The target was a BcpO-related WXXGXW repeat protein from Pseudomonadota: MASAQVSISISVGTPPPPPRYEVVPPPRRGYVWAPGYWNWGKHGYVWIAGSWHRARPGYLYHHPRWVRSGDRWDYHQAYWGRDPRWHRDRGRHRGHHKHHGDHDH

The starting design was an 85-residue helical minibinder: QPLSYAEVAERMLSLFEAGRLSKEDMRARIDRMMDEASRRLGEASEEEEEEYFDEYLMLEDAQPLFDAGLYEQLRQYLEKARAAQ

Here is the predicted structure of the unmutated complex.
């Protein structure tokens, strides 16, 4: 099985451009909007358009980002990390869950 | 033994790069694999959830790389995903 944390190492000497404007669509049940971002191709930065990613209960989506390291910029890809505050039978953590009284599930 | 989603995606990428699979057909195959992985994840036992999530995530990560034409990065990603098994 492939690890969810498999990463591609990219380090470049040019800062990313500002993000492009995108219209954020209305919320879609069961999905998280992943905003567009700059990736790196053969000829420099390549814009990746925003898209819907399936929400996973108990996980948080972490958007890709470029992080400055000295004179270079390192790419940190998107990943889904475990939400330490989520509990299977509670669902209290904010996102797509609601809480009414002691437990609304 | 059945091929992993990463192995299937690698083979499809090779067919695509060889001109034997159109971009539209490659994308449709990725979508079908994502749909299957999503159904499996939705039916996963507690013990299976981490594995099935990782499979779905790999495809979710691959799709935008393919759409943007980042084929070398996609191949490297798929090879690493396969090797991590």
């Amino acid at each position: 099985m492939a690890s969810a944390q498999v990463s591609i190492s990219i380090s470049v000497g040019t800062p990313p451009p500002p993000p492009r404007y995108e219209v954020v669509p209305p919320p879609r049940r069961g999905y998280v909007w992943a905003p567009g971002y700059w990736n790196w191709g053969k000829h420099g930065y390549v814009w990746i358009a925003g898209s819907w990613h399936r929400a996973r209960p108990g996980y948080l989506y972490h958007h890709p980002r470029w992080v400055r390291s000295g004179d270079r910029w390192d790419y940190h890809q998107a990943y889904w990390g475990r939400d330490p505050r989520w509990h299977r039978d509670r669902g209290r953590h904010r996102g797509h869950h609601k809480h009414h009284g002691d437990h609304d599930h | 033994q059945p091929l992993s989603y990463a192995e299937v995606a690698e083979r499809m990428l090779s067919l695509f790069e060889a001109g034997r699979l159109s971009k539209e057909d490659m994308r449709a195959r990725i979508d079908r694999m994502m749909d299957e992985a999503s159904r499996r994840l939705g039916e996963a036992s507690e013990e299976e959830e981490e594995e099935y999530f990782d499979e779905y995530l790999m495809l979710e990560d691959a799709q935008p790389l393919f759409d943007a034409g980042l084929y070398e990065q996609l191949r490297q990603y798929l090879e690493k995903a396969r090797a991590a098994q």

The site ran across the target's strands and loops. At one end, the binder's helices 2 and 3 met a basic and aromatic patch formed by target H53, R54, R56 and W80. In the middle, binder L70 and Q73 lay against target N39 and its neighbours. At the other end, helix 4 followed the target's N-terminal stretch, with binder Y77 against target V6 and I8, and binder K80 against target V6 and the backbone of S7.

All structures and effects on binding described here were computed, and only experiments could confirm them. Mutations always refer to the binder, and each step was compared with the working design, the best one up to that point.

## Step 1: E50D

E50, on helix 3, had no lasting contact with the target. With aspartate in its place, the design ranked better and became the working design. D50 formed a salt bridge with target R56, and the binder shifted on the site. Since the charge was unchanged, the gain probably came from where the shorter side chain held its carboxylate.

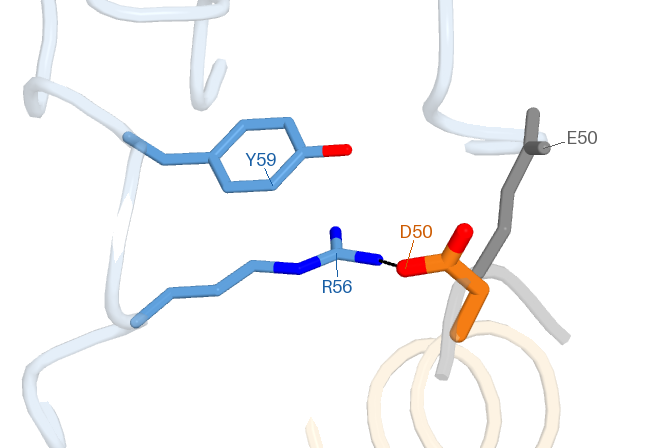
E50D beside target R56 and Y59, with the old side chain in gray, the new one in orange and target residues in blue. Throughout, dashed lines are the polar contacts of just the one model drawn; only those that persist from model to model count as bonds in the text.

## Step 2: Q73N

This mutation shortened a helix 4 glutamine that rested on target I8 and hydrogen-bonded to target N39 and the W40 backbone. The ranking hardly moved, and Q73 stayed. In a shifted pose, asparagine kept only the backbone bond, suggesting that the other contacts were either modest contributors or compensated by the shift.

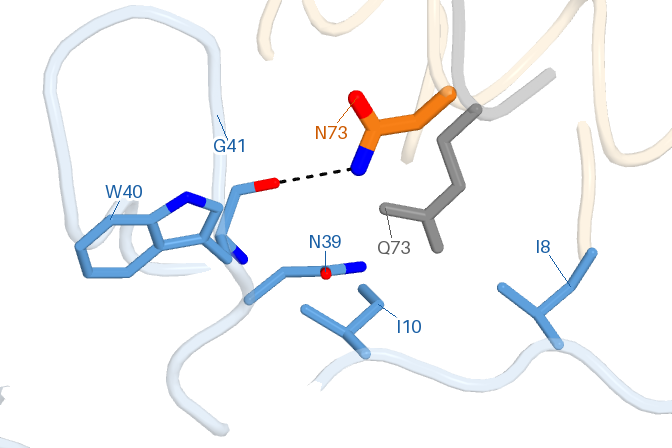
Q73N among target I8, N39 and W40.

## Step 3: L41A

L41, on helix 2, lay against target R54. Cutting it back to alanine was expected to reduce affinity sharply, and the leucine was retained. The variant could not be placed reliably on the target. Leucine can support the aliphatic part of an arginine, and a methyl group was probably too small for that job.

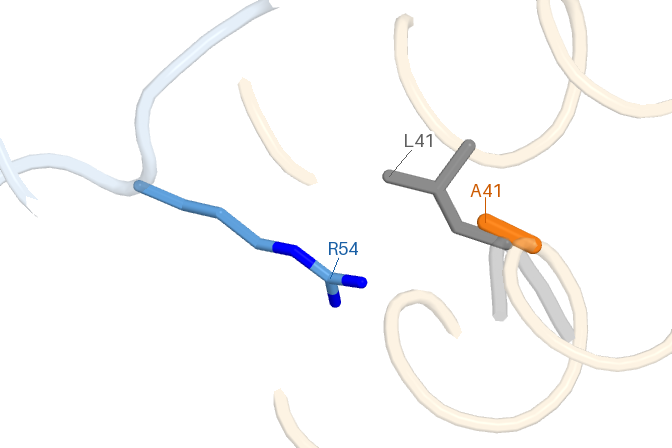
L41A near target R54, with the variant laid onto the earlier design's pose.

## Step 4: G42A+L57R+A68L

G42 on helix 2 grazed target R54. On helix 3, L57 sat against target Q5 and W80, while A68 just reached target V46 and I48. The triple mutant ranked far worse and was dropped, having no dependable binding pose. Arginine may have been repelled by the basic patch, or leucine may have crowded position 68, but the effects could not be separated.

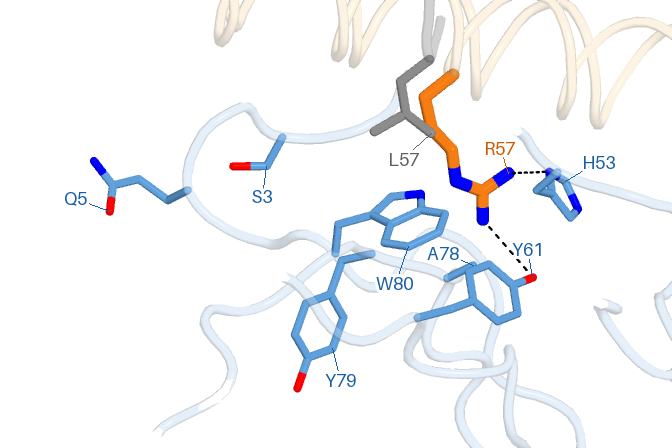
L57R with target Q5, H53, Y61 and W80 nearby.

## Step 5: L57A+L70N

Two leucines were replaced: L57, against target Q5 and W80, and L70, in the loop before helix 4, against target N39 and V46. The result was far inferior by the score and was discarded. A57 made no stable contact, while N70 hydrogen-bonded to the target's W40 backbone. The binder also moved, losing F53's contact with target A55 and the bonds from D54 and E60 to the target backbone. One new hydrogen bond apparently could not repay these losses.

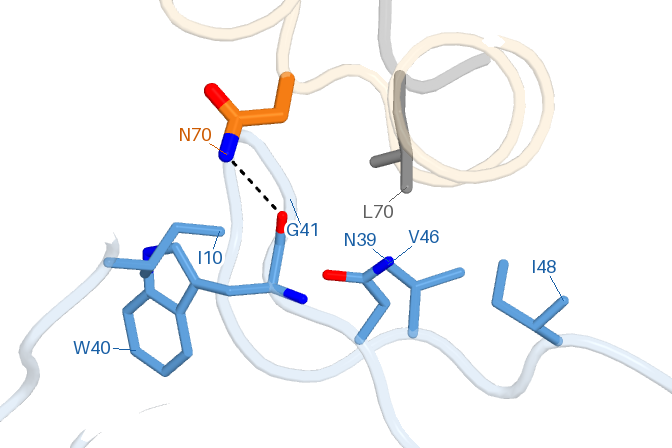
L70N beside target N39, W40 and V46.

## Step 6: G42D+P64K+A84L

G42 only brushed target R54, P64 in helix 3 did the same to target I48, and A84, near the end of helix 4, had no steady partner. Together the mutations were expected to enhance affinity, and all three entered the working design.

D42 formed a salt bridge with target R54, K64 lay along target H53 and hydrogen-bonded to it, and L84 covered target A4 and V6. Binder F53 also gained contact with target R54, while Q73 lost target I8. Each new side chain suited its surroundings, and removing a proline may have steadied helix 3, but this step did not show which mattered most.

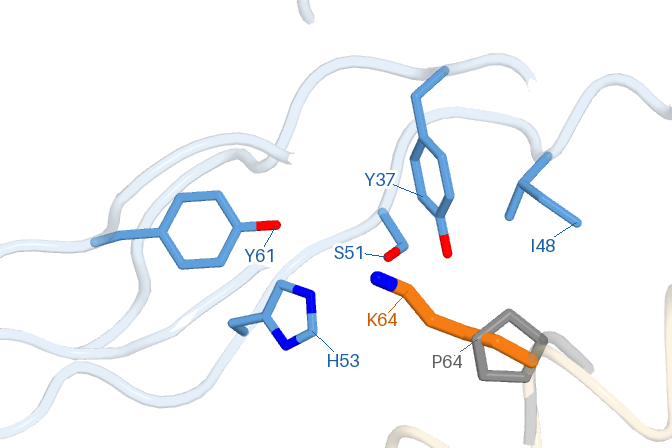
P64K among target I48, S51 and H53.

## Step 7: D50E+F53Y+L84A

Two reversions, at D50 (paired with target R56) and L84 (on target A4 and V6), came with a hydroxyl added to F53, whose ring nestled among target R54, A55, R56 and W80. This combination ranked far worse and was not kept.

E50 traded the salt bridge for a hydrogen bond to target Y59. Y53 bonded to the target's R54 backbone but left W80, and A84 held nothing. Binder K80 lost target I8, although Q73 regained it and K64 bonded to target S51. The new contacts seemed a poor exchange for an ion pair and nonpolar packing.

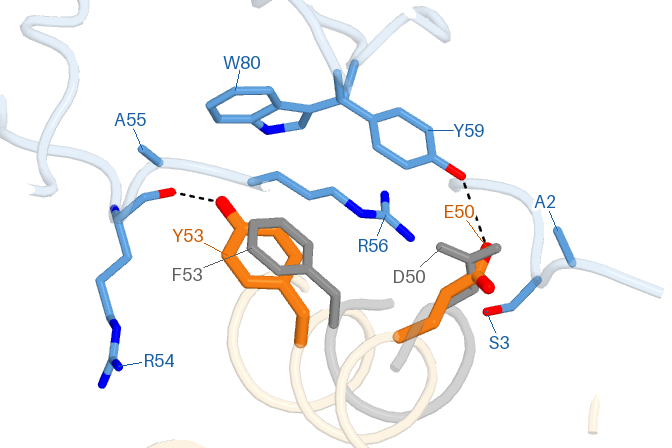
F53Y+D50E with target R54, A55, R56, Y59 and W80.

## Step 8: K64Y

Tyrosine replaced the lysine that leaned on target H53 and hydrogen-bonded to it. That alone was expected to reduce affinity greatly, so K64 remained. Y64 pressed against target S51 and H53 without the hydrogen bond. A broad, rigid ring may have fitted this strand surface poorly, though the contacts did not fully explain so large a drop.

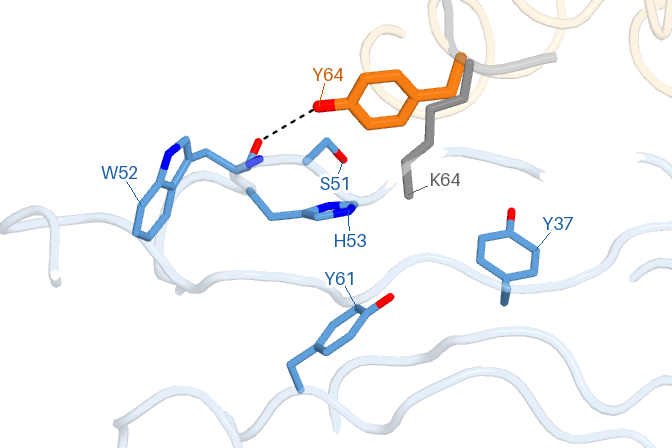
K64Y beside target Y37, S51 and H53.

## Step 9: L70M

The loop leucine resting on target N39 and V46 became methionine. The variant was inferior by the score and was set aside. M70 touched the same two residues, but binder Q73 lost its hydrogen bond to target N39, and binder F53 its contact with target R54. Leucine's branched shape may have seated the binder more precisely than the flexible methionine did.

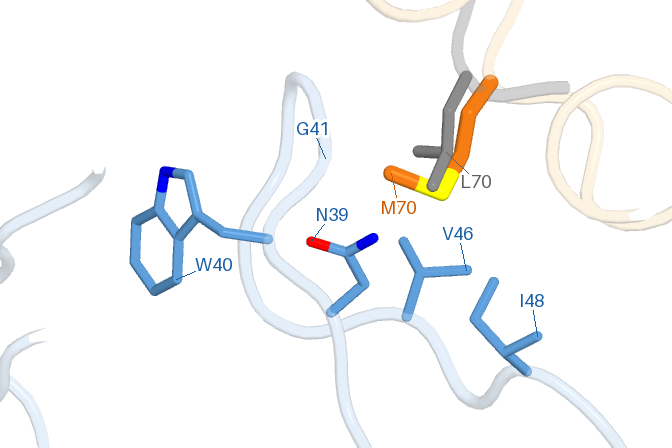
L70M next to target N39, V46 and I48.

## Step 10: L65S+L84W

L65, on helix 3, made glancing contact with target N39, and L84 covered target A4 and V6. The pair of mutations ranked worse, leaving the working design unchanged. S65 had no persistent partner, while W84 kept both of leucine's. The extra bulk reached nothing new, and serine may have weakened the binder's own helix or packing; either mutation could have been responsible.

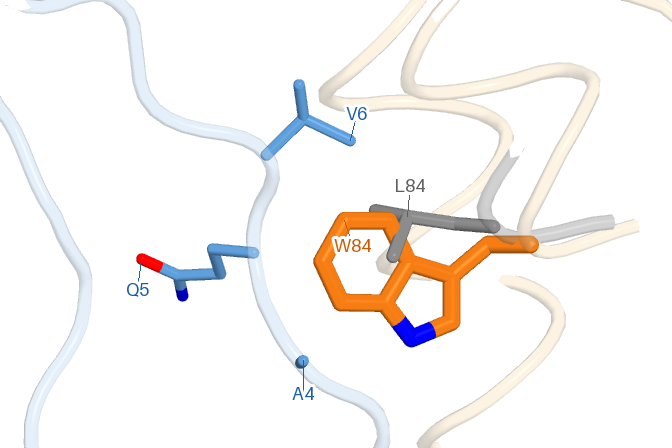
L84W beside target A4, Q5 and V6.

## Step 11: L57M+A68L+Y77W

These mutations spanned the interface: L57 met target Q5 and W80, A68 skimmed target V46 and I48, and Y77 lay on target V6 and I8. By the score the variant was far inferior, and it was rejected. No trustworthy pose emerged. Overcrowding was plausible, and A68L had also been present in step 4, but it was never tested alone.

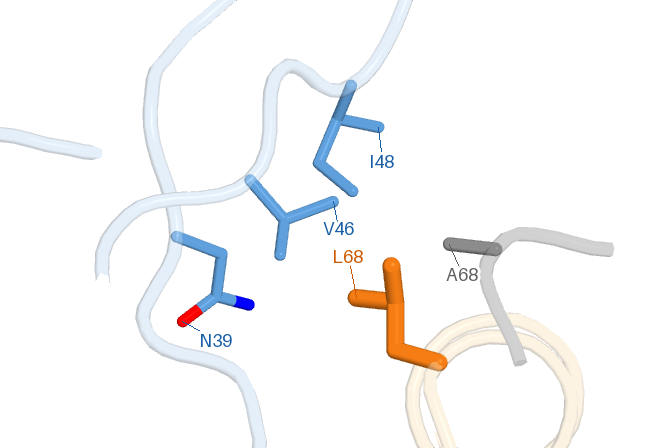
A68L near target N39, V46 and I48.

## Step 12: D54T+L84G

Binder D54, on helix 3, touched target S3 and A4, hydrogen-bonded to S3 and the A4 backbone, and formed a salt bridge with target R56. L84 sat on target A4 and V6. Replacing both was expected to reduce affinity, and neither mutation was kept. T54 only grazed target S3 and A4, G84 made no steady contact, and binder K80 lost target I8. The likely cost was a looser hold on the target's N-terminal stretch.

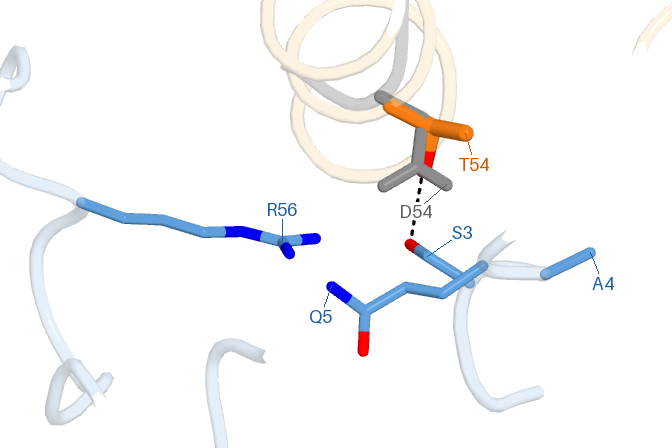
D54T among target S3, A4 and R56.

## Step 13: S38K+F53L

S38, on helix 2, hydrogen-bonded to target R54 through both backbone and side chain, and F53 was lodged among target R54, A55, R56 and W80. The double mutant ranked far worse and was dropped. With no reliable pose, the cause could only be inferred: lysine brought bulk and positive charge next to an arginine, while leucine offered less surface than the aromatic ring.

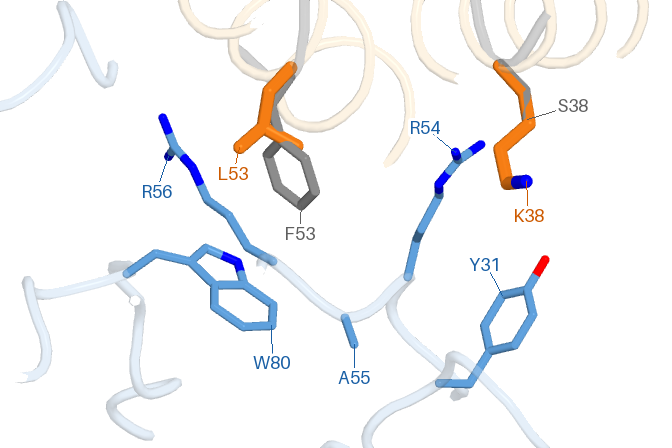
F53L+S38K near target R54, A55, R56 and W80, with the variant laid onto the earlier design's pose.

## Step 14: L57I

L57, against target Q5 and W80, was exchanged for its isomer. Predicted affinity was essentially unchanged, and the working design kept leucine. I57 still met target W80 but no longer Q5, suggesting that the Q5 contact counted for little.

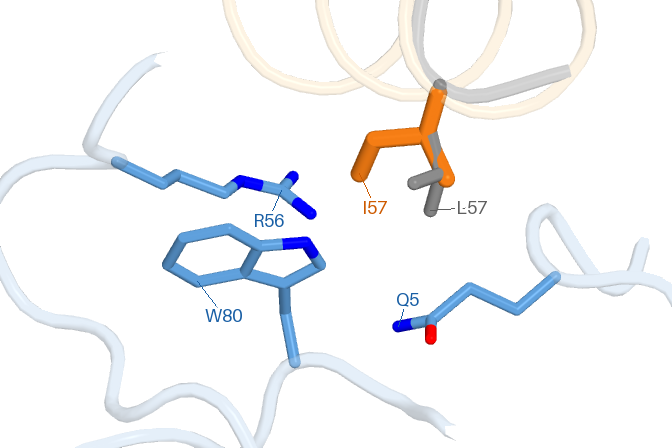
L57I beside target Q5, R56 and W80.

## Step 15: S38A+E49S+K64L

S38 hydrogen-bonded to target R54, E49 on helix 3 formed a salt bridge with target R88, and K64 lay against target H53 and bonded to it. The variant ranked about level with the working design and was not adopted.

All those polar interactions disappeared: A38 merely brushed target R54, S49 had no regular partner, and L64 just reached target I48. Unless the effects offset one another, these bonds were dispensable. That pointed to tyrosine's shape, more than the lost hydrogen bond, as the trouble in step 8.

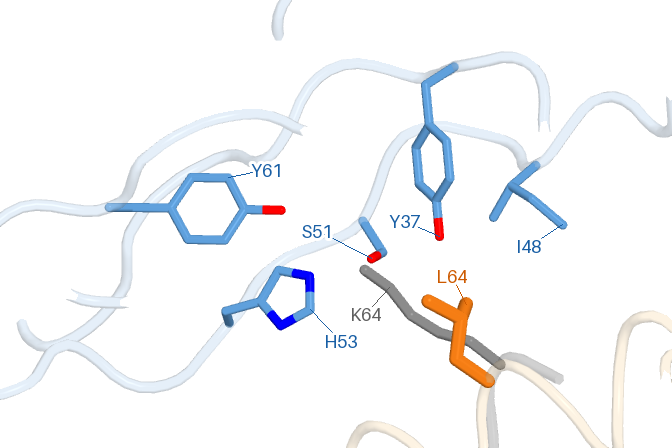
K64L among target I48, S51 and H53.

## Step 16: Q76N+L84T

Both positions lay on helix 4, with Q76 lightly touching target I8 and L84 covering target A4 and V6. The mutations were expected to reduce affinity substantially and were discarded. Neither new residue held a contact, and binder K80 again lost target I8, as it had with alanine or glycine at position 84. Threonine was probably too short and polar to secure this end, although Q76N may have shared the blame.

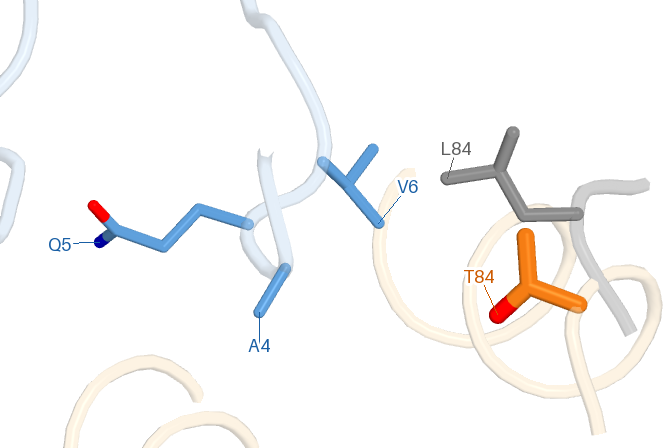
L84T near target A4, Q5 and V6.

## Step 17: L41H+D42W+L84Y

L41 and D42 both engaged target R54, one by packing and the other by charge, while L84 rested on target A4 and V6. Putting rings at all three positions gave a design that ranked far worse and was not kept. It had no convincing placement on the target. Disrupting two partners of target R54 was a plausible cause, and tyrosine's share remained unknown.

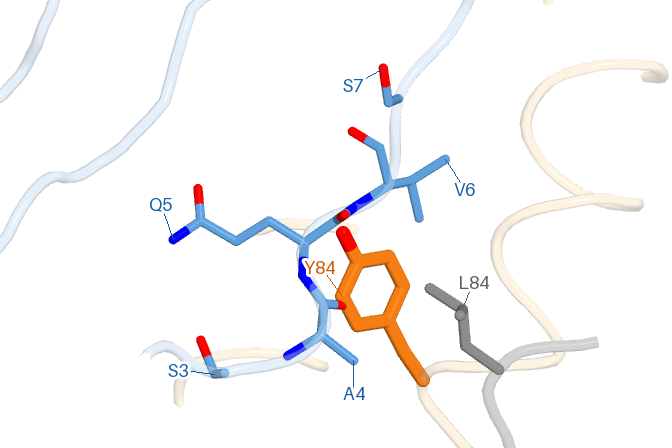
L84Y near target A4, Q5 and V6, with the variant laid onto the earlier design's pose.

## Step 18: L57E+E60N

L57 sat against target Q5 and W80, and E60, a turn further along helix 3, touched target H53 and hydrogen-bonded to it. The variant was superior by the score and became the working design.

E57 lay against both target H53 and W80 and hydrogen-bonded to each, while N60 kept a bond to H53. Binder F53 lost target A55, and binder D54 lost its salt bridge to target R56. Glutamate probably suited the spot because its methylenes preserved packing while its carboxylate accepted bonds from ring NH groups. A neutral residue at 60 may have avoided repulsion between neighbouring acids, but neither mutation was tested alone.

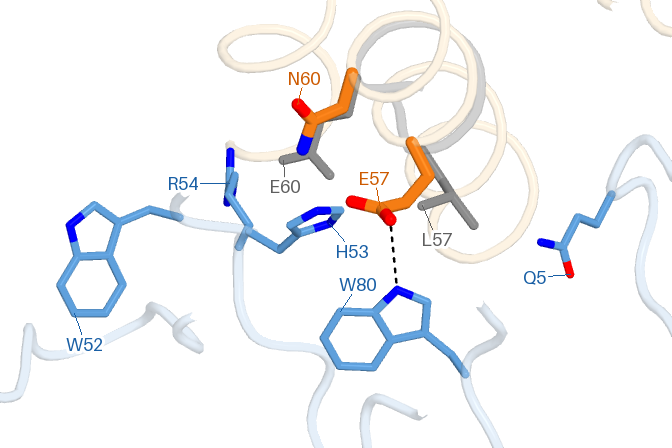
L57E+E60N with target Q5, H53, R54 and W80.

## The resulting design

The best design came from step 18 and carried G42D+E50D+L57E+E60N+P64K+A84L: QPLSYAEVAERMLSLFEAGRLSKEDMRARIDRMMDEASRRLDEASEEEEDEYFDEYEMLNDAQKLFDAGLYEQLRQYLEKARALQ

It ranked far better than the starting design, and its interface was predicted with confidence.

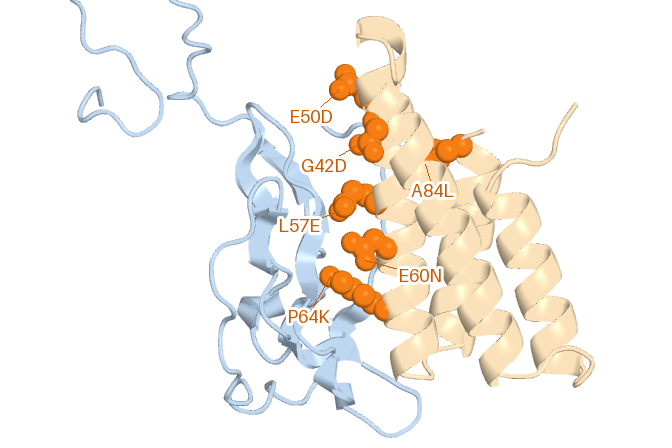
The whole final complex, with the target in pale blue, the binder in pale orange and side chains that differ from the start as orange spheres.

## What this target wants from a binder

At the basic patch, the predictions favored acids backed by nonpolar packing. Binder D42 paired with target R54, which was also supported by binder L41 and Y56, while binder D50 paired with target R56 and binder F53 lay on target R56 and W80. Single mutations made the clearest cases for leucine at 41 and for aspartate over glutamate at 50. Beside target H53 and W80, the preferred combination was glutamate at 57 with asparagine at 60.

Across the rest of the site, the predictions favored well-fitted hydrophobic contacts: leucine at 70 on target N39 and V46, and leucine at 84 on target A4 and V6, alongside binder Y77 and K80 on target V6 and I8. Binder D54 added a hydrogen bond to target S3. Some polar contacts, at binder positions 38, 49, 64 and 73, appeared more negotiable.

The changes to avoid, by these predictions, were alanine at 41, tyrosine at 64 and methionine at 70. Evidence from combined mutations, and therefore less certain, also argued against positive charge at 38 or 57, replacing F53, leucine at 68, and either small or aromatic residues at 84.